User: How can a binder cover a helical surface where greasy side chains and exposed glycines lie among charged groups? The target is a PRD domain-containing protein from Planifilum fimeticola.

Target: MLNLKAVEEIQHLIDTEETYCKMAETLRNHLRHVDPVKVVSDVKRCLGEVQARLNVAIPKGDLVGVVLHTCCMVDRLVSGDDSVSFKNKRQYIRERFPIYQTVREVFGTLEETYRIELSDDEICYLISFLDGAKREHDE

Starting minibinder: DDDDDDDDDDDRRLLRAYYRYFLRMLRKLLRGYPRNQRPRALELVEEFMDFVWEVVERLIERYDRRR

A model of the two together, with the target as the first chain:
């Protein structure tokens, strides 16, 4: 009882307003170029929009890691660090083109807000978080 | 005697869930992350896991009220 319920409740509590505030608080010591509260909010909005458009859900156990990754990505890109590389990105995109289009459209708002350019390599990593997303009953 | 064993089993399962959540978060954060910056990413996850442990403590307290 405790073990299974506790795991589910941890994941549920982690997807709360308190959790997003804590993410911003933790990121404050690690982000160098962007406001942590603003970037967490912007990333949460973008992820929510992509999930809604694609009718998928990032597993609750993955969500914090995905948000933190994406916030760090924005901070890195503002600093001009675009050294990230995704292996076989052209084939990966070709096989997932509808997802690619959606992610590119939604995350394009971050490009404007933060004056950054999202390479196909970065987009592919964002797609990879969604590519593994499943209907809840398939877990 | 069984009561002690039940509590120890629940604690062990909870610690495994906590550790599994830590690894899931780390895996997602580090995906594509520059190799020379991975120690700093680990620090970020470790700091956030302090909050996750606070969440675990709240769940333990809630379940103790049911026992």
């Amino acid at each position: 009882m405790l073990n299974l319920k506790a795991v589910e409740e941890i994941q549920h509590l982690i997807d709360t307003e308190e959790t997003y505030c804590k993410m911003a608080e933790t990121l404050r010591n690690h982000l160098r170029h962007v406001d942590p509260v603003k970037v967490v909010s912007d990333v949460k909005r973008c992820l929510g929009e992509v999930q809604a458009r694609l009718n998928v859900a990032i597993p609750k156990g993955d969500l914090v890691g995905v948000v933190l990754h994406t916030c760090c990505m924005v901070d890195r890109l503002v600093s001009g660090d675009d050294s990230v590389s995704f292996k076989n990105k052209r084939q990966y995109i070709r096989e997932r083109f509808p997802i690619y289009q959606t992610v590119r459209e939604v995350f394009g708002t971050l490009e404007e807000t933060y004056r950054i350019e999202l390479s196909d390599d970065e987009i592919c990593y964002l797609i990879s978080f969604l590519d593994g997303a499943k209907r809840e009953h398939d877990e | 005697d069984d009561d002690d064993d039940d509590d120890d089993d629940d604690d062990r399962r909870l610690l495994r869930a906590y550790y599994r959540y830590f690894l899931r978060m780390l895996r997602k954060l580090l995906r594509g992350y520059p190799r020379n910056q991975r120690p700093r990413a680990l620090e970020l996850v470790e700091e956030f896991m302090d909050f996750v442990w606070e969440v675990v403590e709240r769940l333990i307290e809630r379940y103790d009220r049911r026992r």

Reply: It has to bury nonpolar surface while leaving charges solvated or paired. This binder approaches the site with two helices joined by a loop. All structures and effects described here are computed predictions of the interface, not measurements.

User: What does G32A do, at the end of the first helix?

Reply: G32 only grazes target V84 and Y125. The swap is predicted to strengthen binding and is kept. A32 rests against target H69 and makes a backbone hydrogen bond with R76. Its methyl probably fills a small gap and may steady the helix.

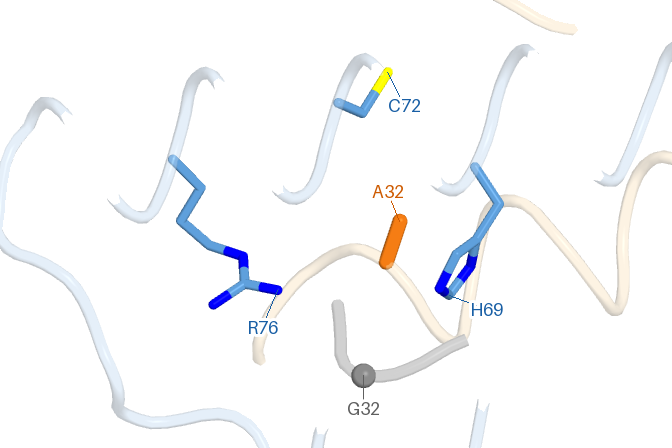
G32A near target H69, C72 and R76, with the old binder overlaid on the new pose, the old side chain gray, the new orange and target residues blue. These views use one predicted model apiece and draw its polar contacts as dashes; the description keeps to bonds found in a majority of the models.

User: And K28I, F48Y and Y63I together?

Reply: K28 lies across target G65, V66 and F129 and pairs with D62. On the second helix, F48 contacts target T19, K22, M23 and V64, while Y63 meets A6 and E9. The mutant is predicted to be tolerated, without gain, and is set aside. I28 keeps the packing without the salt bridge, Y48 hydrogen-bonds to target Q11, and I63 touches L4. Gains and losses may cancel.

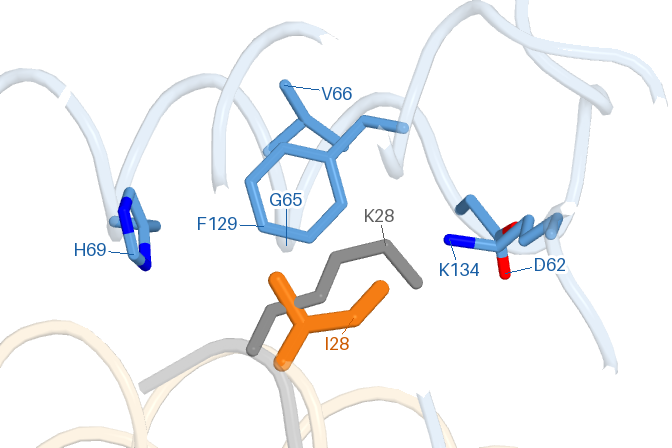
K28I beside target D62, G65, V66 and F129.

User: What about L14E, Y33H and R40S?

Reply: L14, on the first helix, brushes target I10. Loop residue Y33 covers target C72, and R40 hydrogen-bonds to the target's H30 backbone. The predicted loss is large. No reliable pose emerges, so contacts cannot identify the cause.

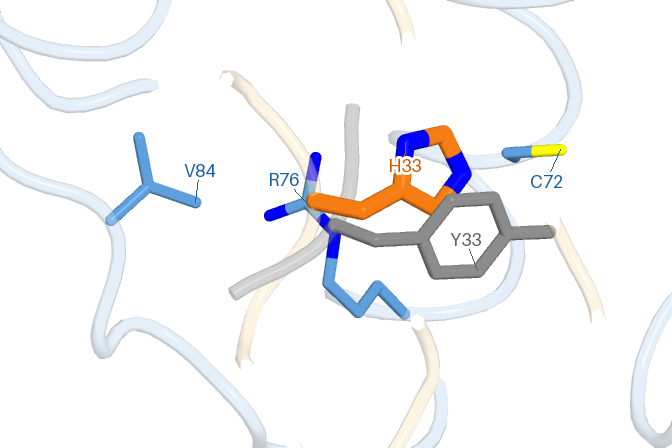
Y33H near target C72, R76 and V84.

User: Suppose the first helix takes R13E, R24T and K28E?

Reply: R13 touches target N3, while R24 and K28 both form salt bridges with target D62. This is predicted to weaken binding sharply. Both bridges vanish and E28 sits near D62, suggesting repulsion, though no swap is isolated.

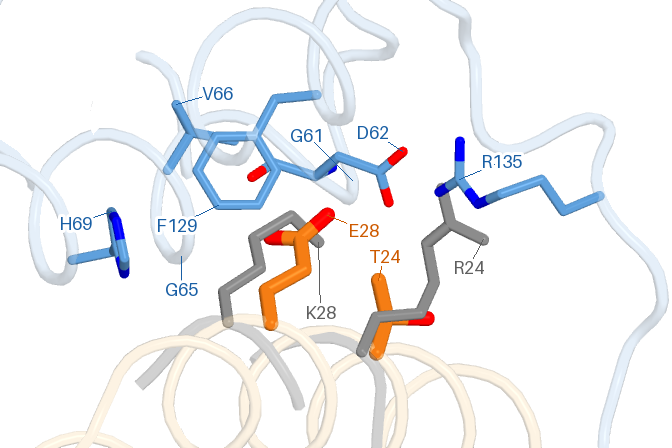
K28E and R24T around target D62, G65 and F129.

User: How do R24Y and R27A fare?

Reply: R24 pairs with target D62, and R27 has no steady partner. The calculation strongly disfavors this mutant. Y24 hydrogen-bonds to D62, but the binder shifts and M25 and K28 lose some packing. The bulky ring or the reduced positive charge could be responsible.

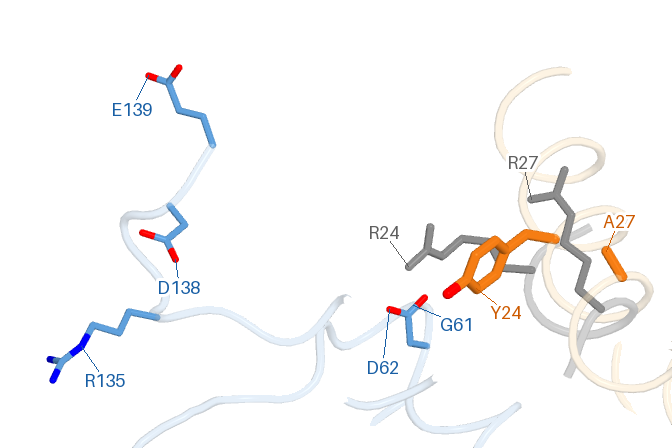
R24Y and R27A with target D62, R135, D138 and E139.

User: What happens with A32Q, E47H and F48L?

Reply: A32 sits against target H69, E47 hydrogen-bonds to target N29 and H30, and F48 covers the patch around M23 and V64. Binding is predicted to be severely impaired, and no dependable pose is found. Crowding at 32 or losing the ring at 48 might contribute.

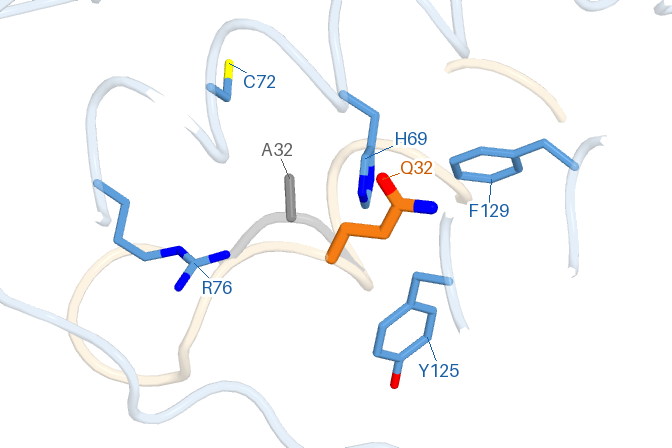
A32Q overlaid on the earlier pose, near target H69, C72 and R76.

User: And M25I with Y33H?

Reply: M25, on the first helix, contacts target V64 and L68, and Y33 lies on C72. Predicted binding is about unchanged, so neither swap is kept. I25 meets target V64 and G65, while H33 retains C72 and hydrogen-bonds to target H30. Each seems an adequate substitute here.

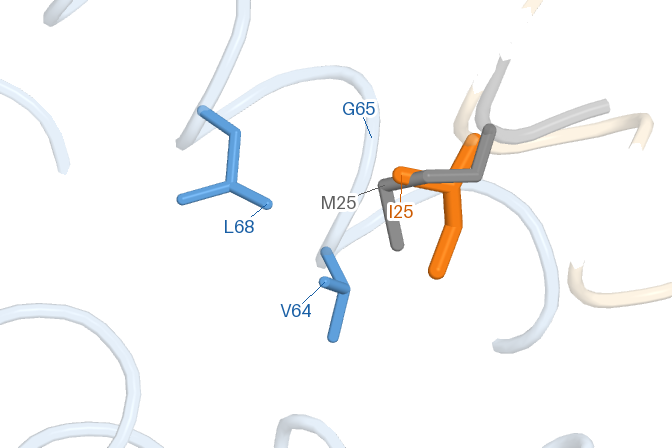
M25I against target V64, G65 and L68.

User: What of R13E, L29I and R31A?

Reply: R13 touches target N3, L29 contacts L68 and H69, and R31 leans on Y125. There is a predicted gain, and all three join G32A in the best design so far. I29 and A31 keep those partners, E13 only skims target L4, and binder Y21 gains a hydrogen bond to the G61 backbone. The helix may seat better, but no single swap can take credit.

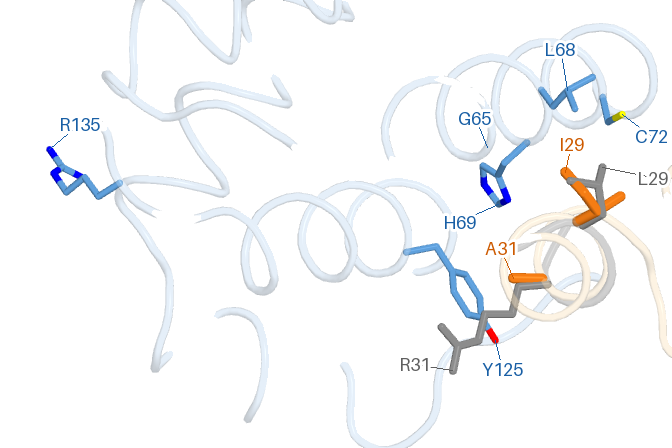
R31A and L29I near target L68, H69 and Y125.

User: How about A17E, K28R and E47R?

Reply: A17 grazes target V7, K28 pairs with D62, and E47 bonds to N29 and H30. The calculation finds little difference, so the swaps are dropped. E17 reaches V7 and R28 stays packed without the salt bridge, while R47 loses the hydrogen bonds. New bonds from binder Y33 and R40 to target H30 may compensate.

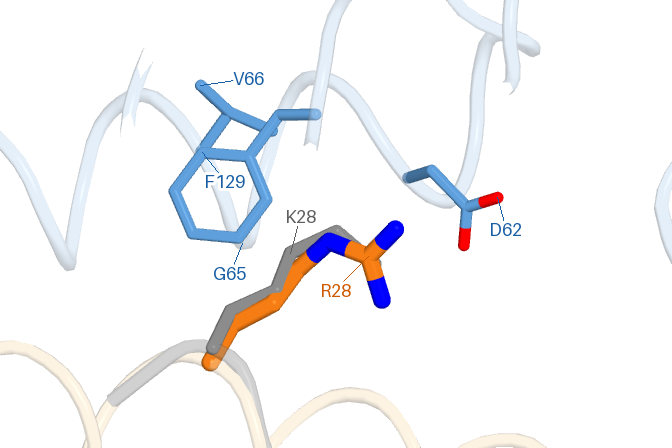
K28R beside target D62, G65, V66 and F129.

User: What if K28R comes with E13K and F51D?

Reply: Besides K28's link to target D62, E13 skims target L4, and F51, on the second helix, covers E18, T19 and K22. This combination is predicted to be very damaging. The pose moves, K13 has no steady contact, and D51 retains only K22. Since R28 keeps its partners, the likeliest cause is replacing a broad ring with a small acid near target E18.

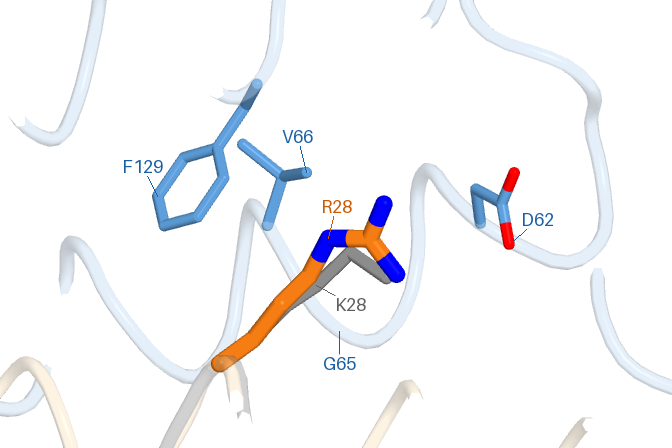
K28R with target D62, G65, V66 and F129.

User: What does R58N do alone?

Reply: R58, on the second helix, forms a salt bridge with target E18. The swap is predicted to be tolerated but is not adopted. N58 has no lasting contact, suggesting that the bridge adds little, as is common for exposed ion pairs.

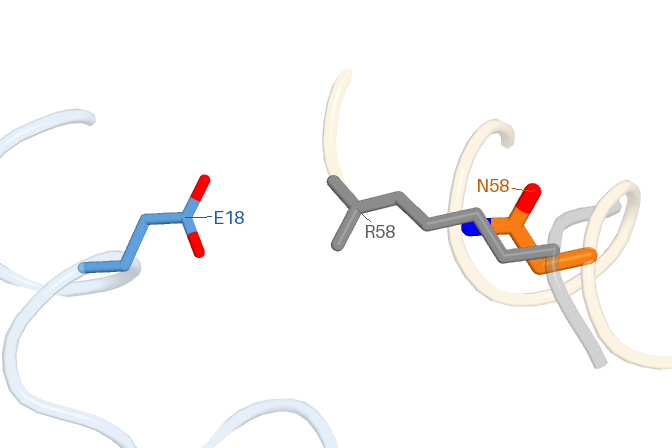
R58N near target E18.

User: And Y33N alone?

Reply: Y33 rests on target C72. The change is predicted to weaken binding greatly. N33 hardly reaches target R76 and V84, the binder shifts, and K28 loses its hold on G65, V66 and H69. Given the earlier tolerance of histidine, a ring here probably helps position the loop and adjoining helix.

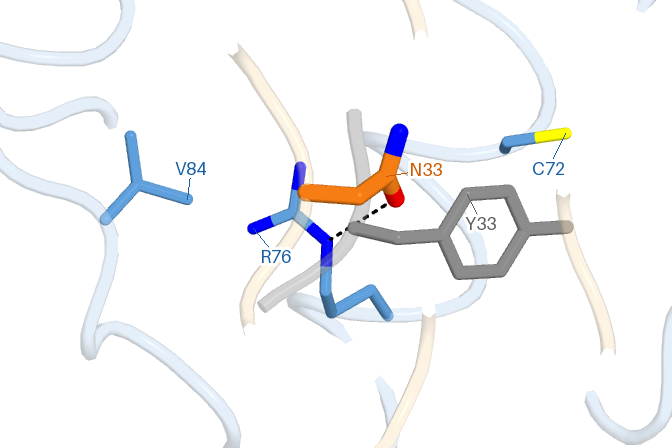
Y33N near target C72, R76 and V84.

User: How does R24H compare?

Reply: R24 pairs with target D62. Predicted binding hardly changes, and arginine stays. H24 makes no steady contact, so this bridge looks dispensable, and its loss alone is unlikely to explain the earlier results involving position 24.

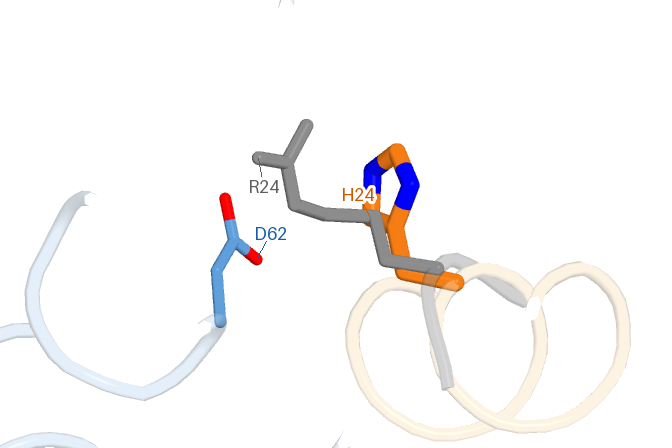
R24H beside target D62.

User: What about V55L and Y63R, on the second helix?

Reply: V55 has no stable contact in the best design so far, and Y63 touches target L2. The pair is predicted to improve binding and is carried forward. L55 reaches target L13, and R63 forms a salt bridge with E9. Longer nonpolar reach, charge pairing or both could account for it.

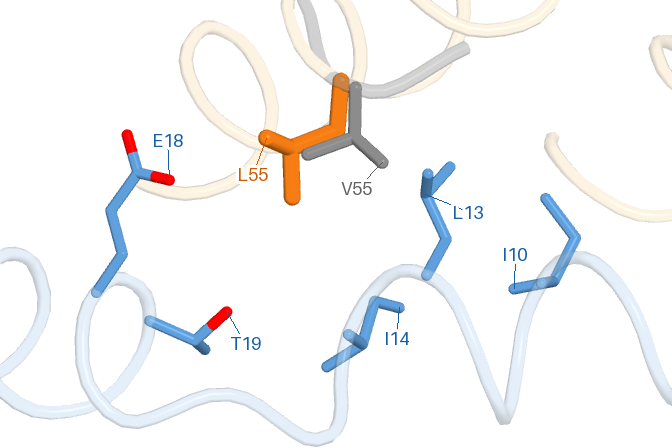
V55L near target I10, L13 and I14.

User: What follows from L14E with Y33H?

Reply: L14 now nestles against target I10, and Y33 against C72. A large loss is predicted. The binder shifts, with E14 meeting target N3 and H33 meeting H69. Because Y33H is tolerated alongside M25I, suspicion falls on placing an acid by nonpolar I10, although the swaps may act together.

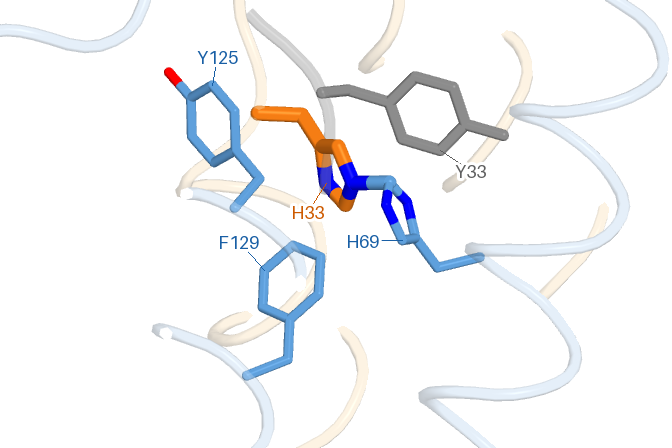
Y33H near target H69, Y125 and F129, with the old binder overlaid on the new pose.

User: And D3A together with L14E and Y33H?

Reply: D3, in the binder's acidic tail, has no regular partner, while L14 and Y33 contact target I10 and C72. This mutant is heavily disfavored by the calculation. With no trustworthy pose there are no contacts to interpret, but removing a tail charge evidently does not offset the other swaps.

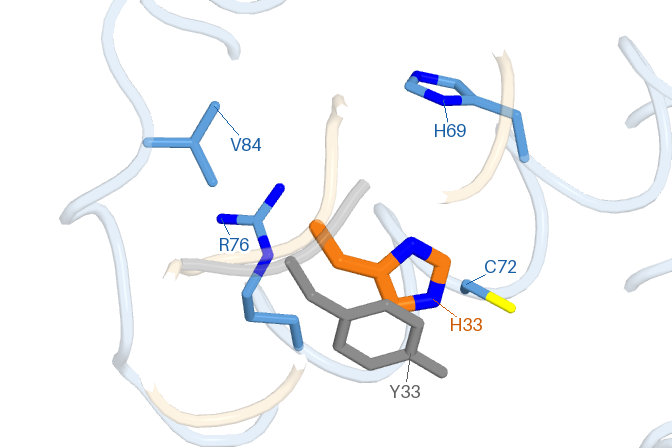
Y33H overlaid on the earlier pose, near target H69, C72 and R76.

User: What if L14E comes with F51Y?

Reply: L14 contacts target I10, and F51 spans E18, T19 and K22. These swaps are predicted to impair binding. Y51 keeps its packing and adds hydrogen bonds to E18 and T19, but E14 trades I10 for target L4, and nearby binder residues lose contacts. Glutamate again seems the likelier cause, though it never appears alone.

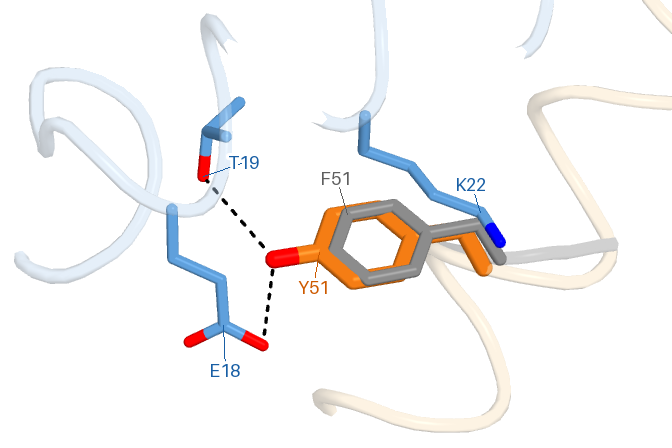
F51Y against target E18, T19 and K22.

User: Which design comes out best overall?

Reply: The one carrying R13E, L29I, R31A, G32A, V55L and Y63R, which is predicted to bind far better than the start.

Its sequence: DDDDDDDDDDDRELLRAYYRYFLRMLRKILAAYPRNQRPRALELVEEFMDFVWELVERLIERRDRRR

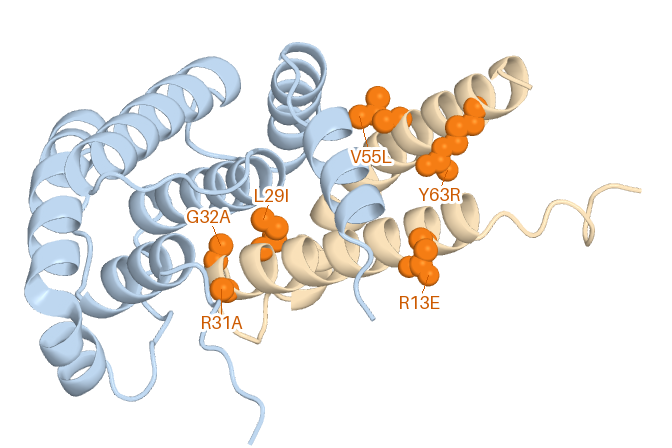
The whole final complex, with the target pale blue, the binder pale orange and side chains that differ from the start as orange spheres.

User: So what does this target want from a binder?

Reply: The predictions favor close nonpolar packing along both helices. On the first, that means leucine at 14 by target I10, hydrophobic residues at 25 and 29 around target L68, and alanine at 32 against H69, the only gain traced to one swap. Position 28 appears to need a side chain that covers target G65, V66 and F129, as lysine, arginine and isoleucine all do. In the loop, a ring at 33 is favored over target C72.

On the second helix, the favored design has aromatics at 48 and 51, over target M23 and V64 and over E18, T19 and K22 respectively. Leucine at 55 and arginine at 63, facing target L13 and E9, are favored as a pair. The salt bridges from 24 and 58 each seem optional.

The calculation argues most directly against asparagine at 33. From combined swaps, and so less certainly, it also disfavors acids at 14, 28 and 51, R24Y with R27A, and A32Q with E47H and F48L.